The target is the ubiquitin-like domain of ubiquitin domain-containing protein 2 from zebrafish (Danio rerio), and the binder is an antibody Fv.

Target sequence: CQLRLRLSTGRDLRLAVRTSDSVQQMKRRLQTQEGVAATSQRWFFSGRPLTDKMKLEELKISRDYVVQVIVSQPPT

Starting design: VH: QVQLVQSGAEVKKPGASVKVSCKASGYNFKYSVINWMRQAPGQGLEWMGWIIVVFRDATYADKFQGRVTFTLDTSISTAYMELSRLRSDDTAVYYCARDAPELTDSHLVDIWGQGTLVTVSS VL: DVVMTQSPLSLPVTLGQPASISCRSSQSFDDSDGDIYLHWYLQKPGQSPQLLIYEVSNRFSGVPDRFSGSGSGTDFTLKISRVEAEDVGVYYCMQSTHWPPTFGQGTKLEIK

Co-folded model of the target and the binder:
């Protein structure tokens, strides 16, 4: 499925993910797509933090909502 | 040295509003998450909500929804909490506190401001 | 909201003796699917809270090794192996596994 992201860099984008993905796996997909280290990413949804072991299927993102991502260091 | 420095004590009448400032130094405020807590005299701690600085995205605990507003002035690395329609049971020390930026997979409050006493009396 | 219940609420301790503080949650923190975000803070007299232990058992930077944390499920414990005068204050547990974050009511540690 497609996950809508808003990055602290000012970009809005879509990320291809699986419903079985953990947040950590999704961070790694974003790293591949955008070149931002997974360890520099903090993810938030609906005003709460998303932690690495949480799974997409458990987050109840059933509508086209936006996940917010802080990227604290630029890619090298 | 990472610091959060808050504005001074305030005395307010019921029905008024108060705005507490929280100035950050020693780290990159843009990537900060600032929590607000309060502690009534002789009581425990209560989470009021937080603001994600870069997105200017505030989330409020249900108890405070509609009375509290979190705002920012990023040019001076400062967060604000404004609480309106004050009642005597809002008398408390109000704290700002940051999430630790180094622990990216958890909500961990590591550094607290010194607290701001707000007294609401007639 | 998850209710965190601390015991004892008041803990008088002789210097050099151990102390143990309990924190019990109204909901289980099942660790099979995720980390347990349970933390311990100390508020010394006249000061703001300071972090001691994060994620059940990890000591925060600069925290002496006489402090230790443990627990699982609904029951969590902070231990001080040998209480010193500087340990006086109110101890709080805090959880953020079940949003929103909630605190225990506090345990006041005093030297008797």

The site centres on the target's strand residues F44 and I70, bordered by R42, Q68 and the loop from G47 to K53. Binder residues are marked HC (heavy chain) or LC (light chain) and numbered sequentially along each chain; unmarked residues belong to the target. None of these binders has been made or assayed, and all structures and outcomes are computed.

## Round 1

The changes HC E102->Y and LC D33->N improve predicted affinity over the starting design, and both enter the baseline. In CDR-L1, LC N33 packs against K53, which the aspartate only grazed. Neither residue at HC 102, in CDR-H3, holds a steady contact, although the nearby HC T104 backbone gains a hydrogen bond to K27. Either change could be responsible.

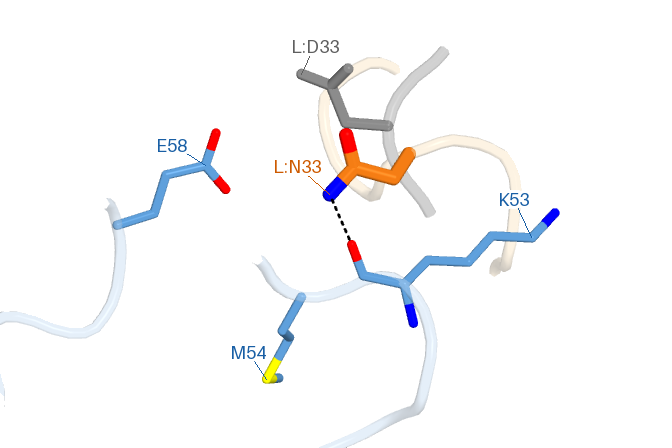
LC D33->N beside K53, M54 and E58, with the old side chain gray, the new one orange and target residues blue. Only one of the repeated predictions is pictured each time, with dashes for its possible hydrogen bonds; the text counts only contacts that most of the models share.

## Round 2

According to the structural model, HC Y31->V, HC F55->N, HC T59->S and LC W99->Y greatly decrease binding. The variant cannot be placed reliably. In the baseline, HC Y31 covers I70 and S72, HC F55 spans R6 to S8, Q68 and V69, and LC W99 lies against R48 and P49. Shrinking three aromatics together probably removes too much packing surface.

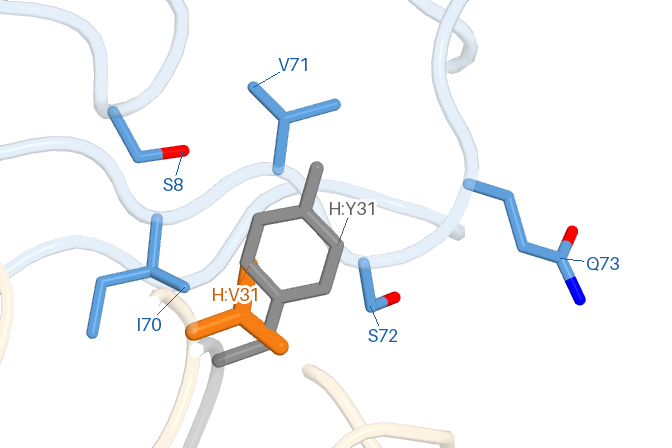
HC Y31->V near S8, I70 and S72.

## Round 3

With HC T104->E, HC D105->K, LC N33->Q and LC Y37->Q in the binder, predicted affinity falls. HC 104 exchanges its bond to K27 and its packing along S40 to R42 for contact with T39, while LC 37 loses a hydrogen bond to T51. HC K105 hardly reaches D52, despite their complementary charges.

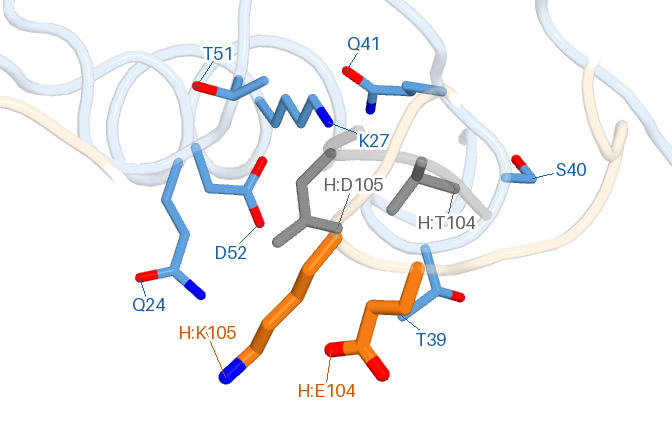
HC T104->E and HC D105->K near K27, T39 and D52.

## Round 4

Introduced together, HC D57->T, HC A58->P, HC D105->Q and HC V109->P improve predicted binding and are carried forward. HC Q105 replaces an acid lying close to D52 with an amide that hydrogen-bonds to that residue's side chain and backbone. In CDR-H2, HC T57 keeps the bond to Q68, and HC T59 gains one to the G47 backbone. The prolines make no steady contact but may stiffen their loops. The individual contributions are not separated here.

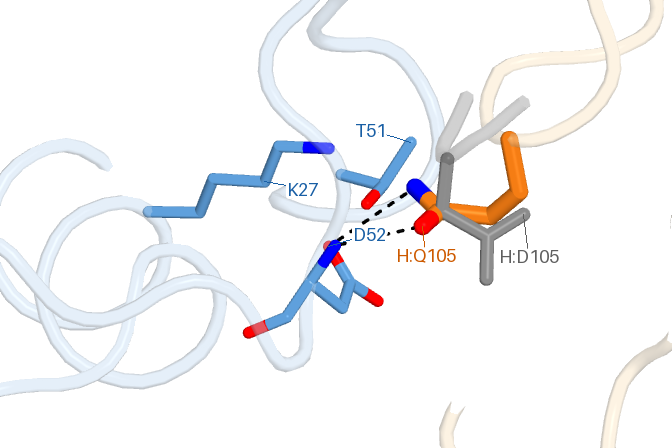
HC D105->Q beside K27, T51 and D52.

## Round 5

Under HC I52->K and HC H107->M, modelled affinity scarcely moves, and the baseline stands. HC K52 still packs against F44 and I70, presumably through the hydrocarbon portion of lysine. HC M107 gives up the histidine's contact with F44, a loss that new packing elsewhere may offset.

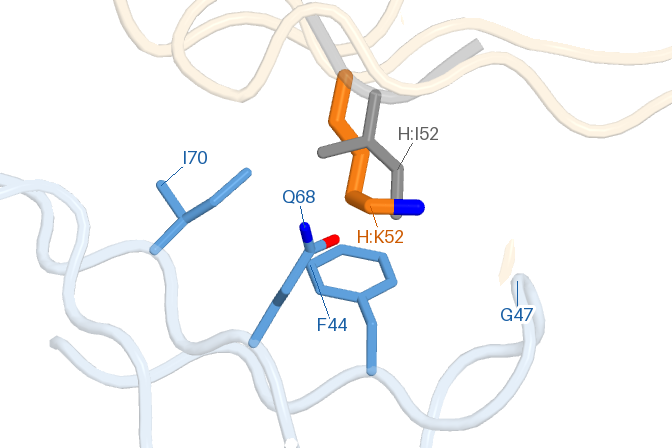
HC I52->K near F44, G47 and I70.

## Round 6

For HC V33->T, HC W50->R, HC D99->R and HC L103->T, the prediction is a steep decline from the baseline. No dependable pose emerges. Previously, HC V33 and HC W50 packed against F44, HC W50 also bonded to the G47 backbone, and HC D99 formed a salt bridge with R42. The arginines plausibly bring charge onto a hydrophobic patch and repel R42.

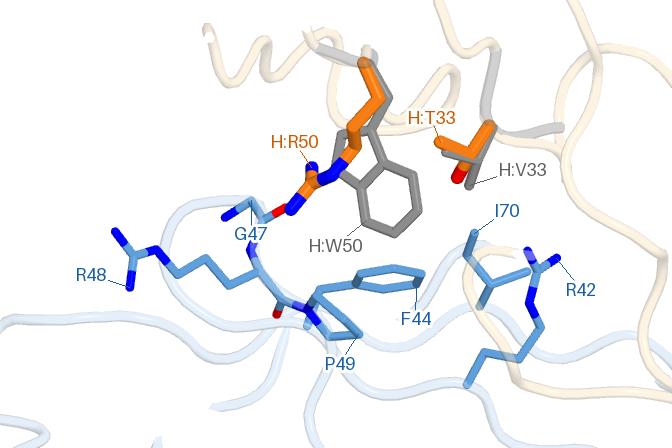
HC W50->R and HC V33->T, laid onto the earlier design's pose, near R42, F44 and P49.

## Round 7

The model indicates that HC V33->D and LC N33->E decrease binding. HC D33, in CDR-H1, gains a salt bridge with R42 but leaves F44, and LC E33 loses the asparagine's packing and backbone hydrogen bond to K53. The new charge pair apparently does not repay the lost contacts.

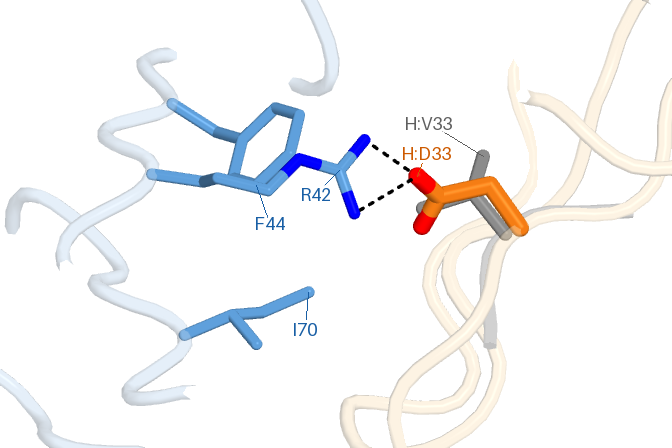
HC V33->D beside R42, F44 and I70.

## Round 8

When HC V33->I, HC I52->T, HC T57->S and LC G34->V enter the binder, predicted affinity falls sharply. HC I33 reaches I70 as well as F44, but HC T52 loses G47 and HC S57 no longer bonds to Q68. Redistributing bulk over F44 may spoil a close fit, although the contacts only partly explain so large a drop.

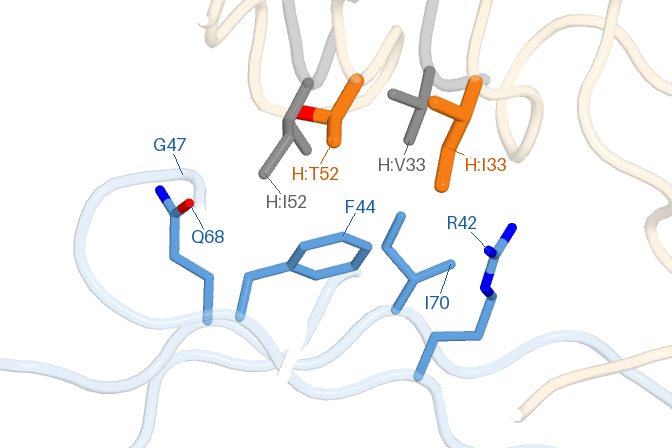
HC I52->T and HC V33->I near F44, G47 and I70.

## Round 9

Together, HC Y31->F and HC I52->P are a major setback for computed binding. HC F31 keeps I70 and trades S8 for S72. HC P52 loses F44 and G47 and only brushes I70, while HC V33 also comes away from F44. Proline probably cannot fill the isoleucine's space and may distort CDR-H2.

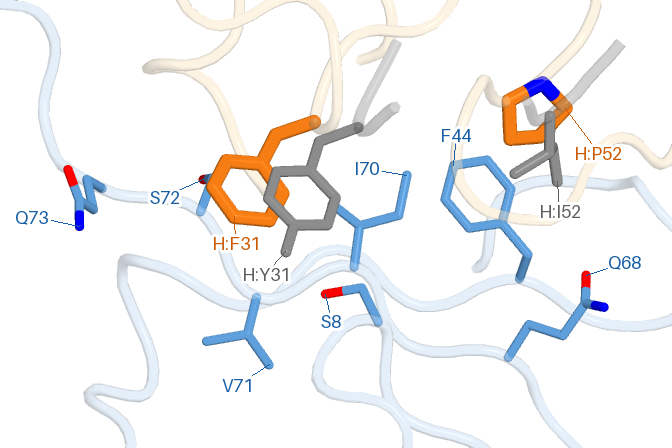
HC Y31->F and HC I52->P near S8, F44, I70 and S72.

## Round 10

Under HC V54->S, HC T59->Y, HC D99->W and HC T104->H, predicted affinity stays about level, and none is retained. HC S54 still meets S8. HC Y59 replaces the bond to G47 with packing, and HC W99 replaces the salt bridge with packing against R42 and F44. These contacts, with a bond from HC H104 to the T39 backbone, may balance the losses.

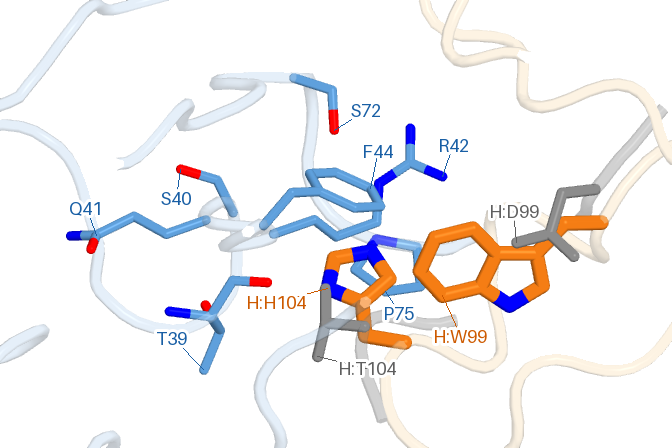
HC T104->H and HC D99->W near T39, R42 and F44.

## Round 11

The prediction for HC T104->S, LC N33->Q, LC G34->K and LC W99->M is a large decline in affinity. HC 104 shifts from R42 to T39, LC Q33 loses the bond to K53, and LC K34 remains marginal. LC M99 keeps R48 but loses P49, suggesting that a flexible chain substitutes poorly for a broad ring against proline.

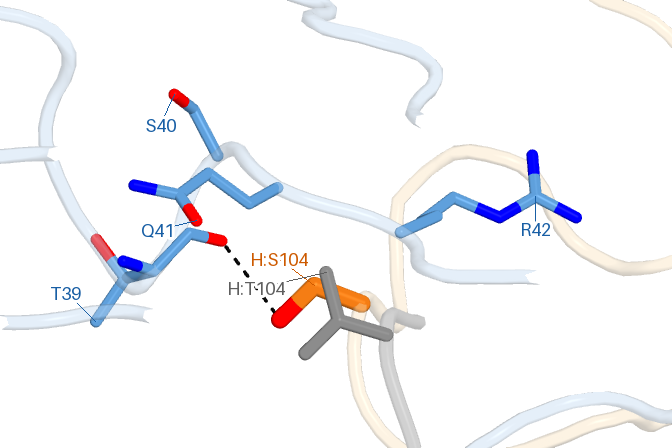
HC T104->S beside T39, S40 and R42.

## Round 12

In the model, HC Y31->L, HC H107->V, LC S32->P and LC G34->V increase binding, giving a new baseline. HC L31 keeps I70 without an aromatic ring, HC V107 withdraws from F44 and P49, and both new LC residues only skim the target. The benefit may be indirect, since HC Y102 now packs against S72 and the HC S106 backbone bonds to R42.

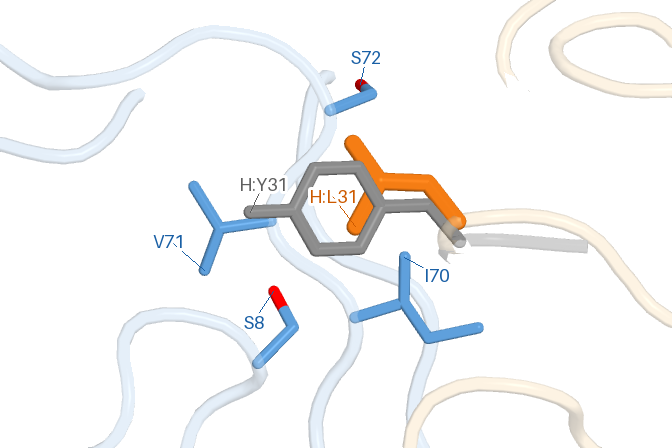
HC Y31->L near S8, I70 and S72.

## Round 13

With HC Q105->D and HC S106->G, predicted affinity holds, and the baseline is kept. HC D105 restores the like charge near D52 but retains the bond to its backbone, so the repulsion seems to cost little here. The bond from HC 106 to R42 uses the binder's backbone and survives with glycine.

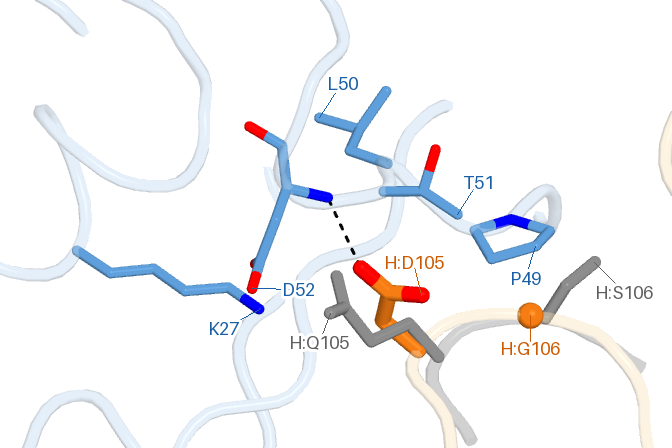
HC Q105->D and HC S106->G near P49, T51 and D52.

## Round 14

Introduced into the baseline, HC Y102->E, HC T104->S, HC Q105->D and LC V34->Q are neutral for predicted binding and are not adopted. HC E102 still bonds to S72, though without the tyrosine's packing, and HC S104 stays peripheral. LC Q34 adds a bond to T51 and contact with M54, possibly in compensation.

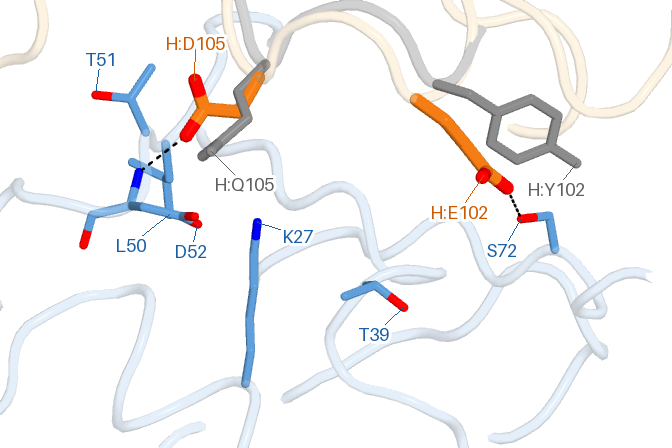
HC Q105->D and HC Y102->E near T51, D52 and S72.

## Round 15

Under HC Y102->T, HC T104->S, HC Q105->D and LC N33->D, computed affinity is essentially unmoved, so the baseline remains. HC T102 loses S72. LC D33 exchanges hydrogen bonds with M54 and E58 for a salt bridge with K55, while lying near the like-charged E58. The contacts do not fully explain this tolerance.

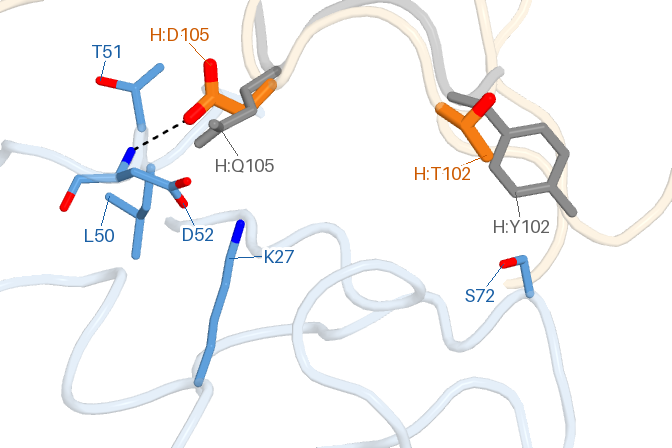
HC Q105->D and HC Y102->T near T51, D52 and S72.

## Round 16

For HC T104->S, HC Q105->D, LC P32->S and LC N33->Y, predicted affinity shows no clear departure from the baseline, which is retained. LC S32 loses a faint contact with K53, and LC Y33 forfeits the bonds to M54 and E58. Those bonds therefore appear dispensable in this setting.

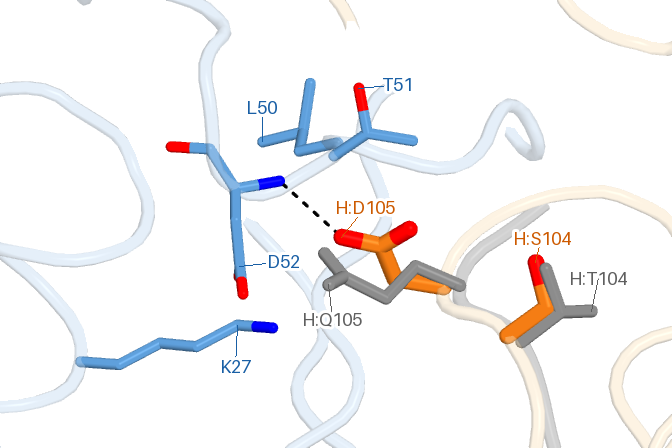
HC Q105->D and HC T104->S near K27, T51 and D52.

## Round 17

According to the model, HC I52->F, HC T57->Q, HC Q105->F and LC Y37->R strongly decrease binding. No credible pose is found. Larger residues at HC 52 and HC 57 may crowd the surface around F44, I70 and Q68. A phenylalanine side chain at HC 105 cannot hydrogen-bond to D52, and LC R37 removes the ring that rested on T51.

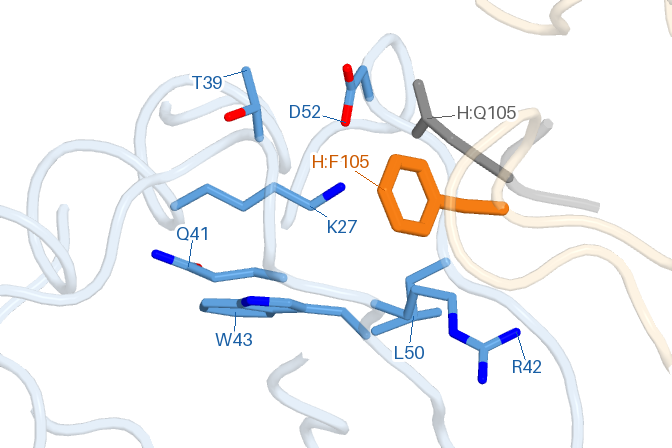
HC Q105->F near K27, R42 and D52.

## The resulting design

The best design is that of round 12, with far better predicted binding than the start and a confidently modelled interface. It carries HC Y31->L, HC D57->T, HC A58->P, HC E102->Y, HC D105->Q, HC H107->V, HC V109->P, LC S32->P, LC D33->N and LC G34->V.

Final sequence: VH: QVQLVQSGAEVKKPGASVKVSCKASGYNFKLSVINWMRQAPGQGLEWMGWIIVVFRTPTYADKFQGRVTFTLDTSISTAYMELSRLRSDDTAVYYCARDAPYLTQSVLPDIWGQGTLVTVSS VL: DVVMTQSPLSLPVTLGQPASISCRSSQSFDDPNVDIYLHWYLQKPGQSPQLLIYEVSNRFSGVPDRFSGSGSGTDFTLKISRVEAEDVGVYYCMQSTHWPPTFGQGTKLEIK

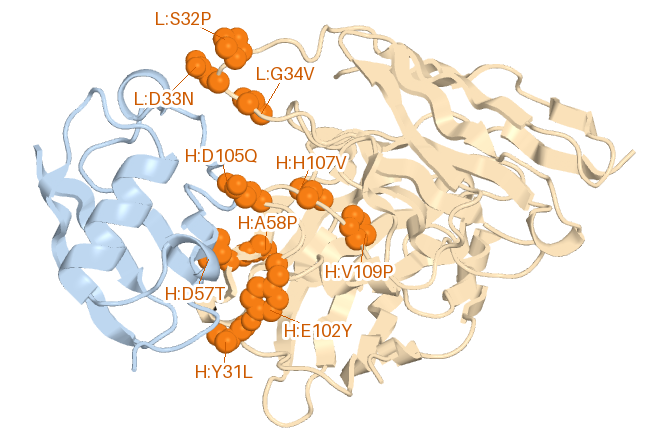
The final complex, with the target pale blue, the binder pale orange and side chains that differ from the start as orange spheres.

Because every round combines changes, preferences at single positions are inferences. The predictions favour a closely fitted hydrophobic cover for F44 and I70, built from HC L31, HC V33, HC W50 and HC I52. Aromatics flank it, with HC F55 against R6 to S8, LC W99 against R48 and P49, and LC Y37 against T51. Small hydrogen-bonding side chains, HC T57 and HC T59, suit Q68 and the G47 backbone, while R42 accepts either a salt bridge or aromatic packing from HC 99.

The rim is more permissive. In the final setting, HC 105 can be glutamine or aspartate, both of which bond to the D52 backbone, and HC 102 and LC 33 each accept several polar residues. The predictions argue against replacing the flanking aromatics, altering HC V33, placing arginine at HC 50 and HC 99, or putting threonine, proline or phenylalanine at HC 52, where a side chain with enough aliphatic reach appears to fit best.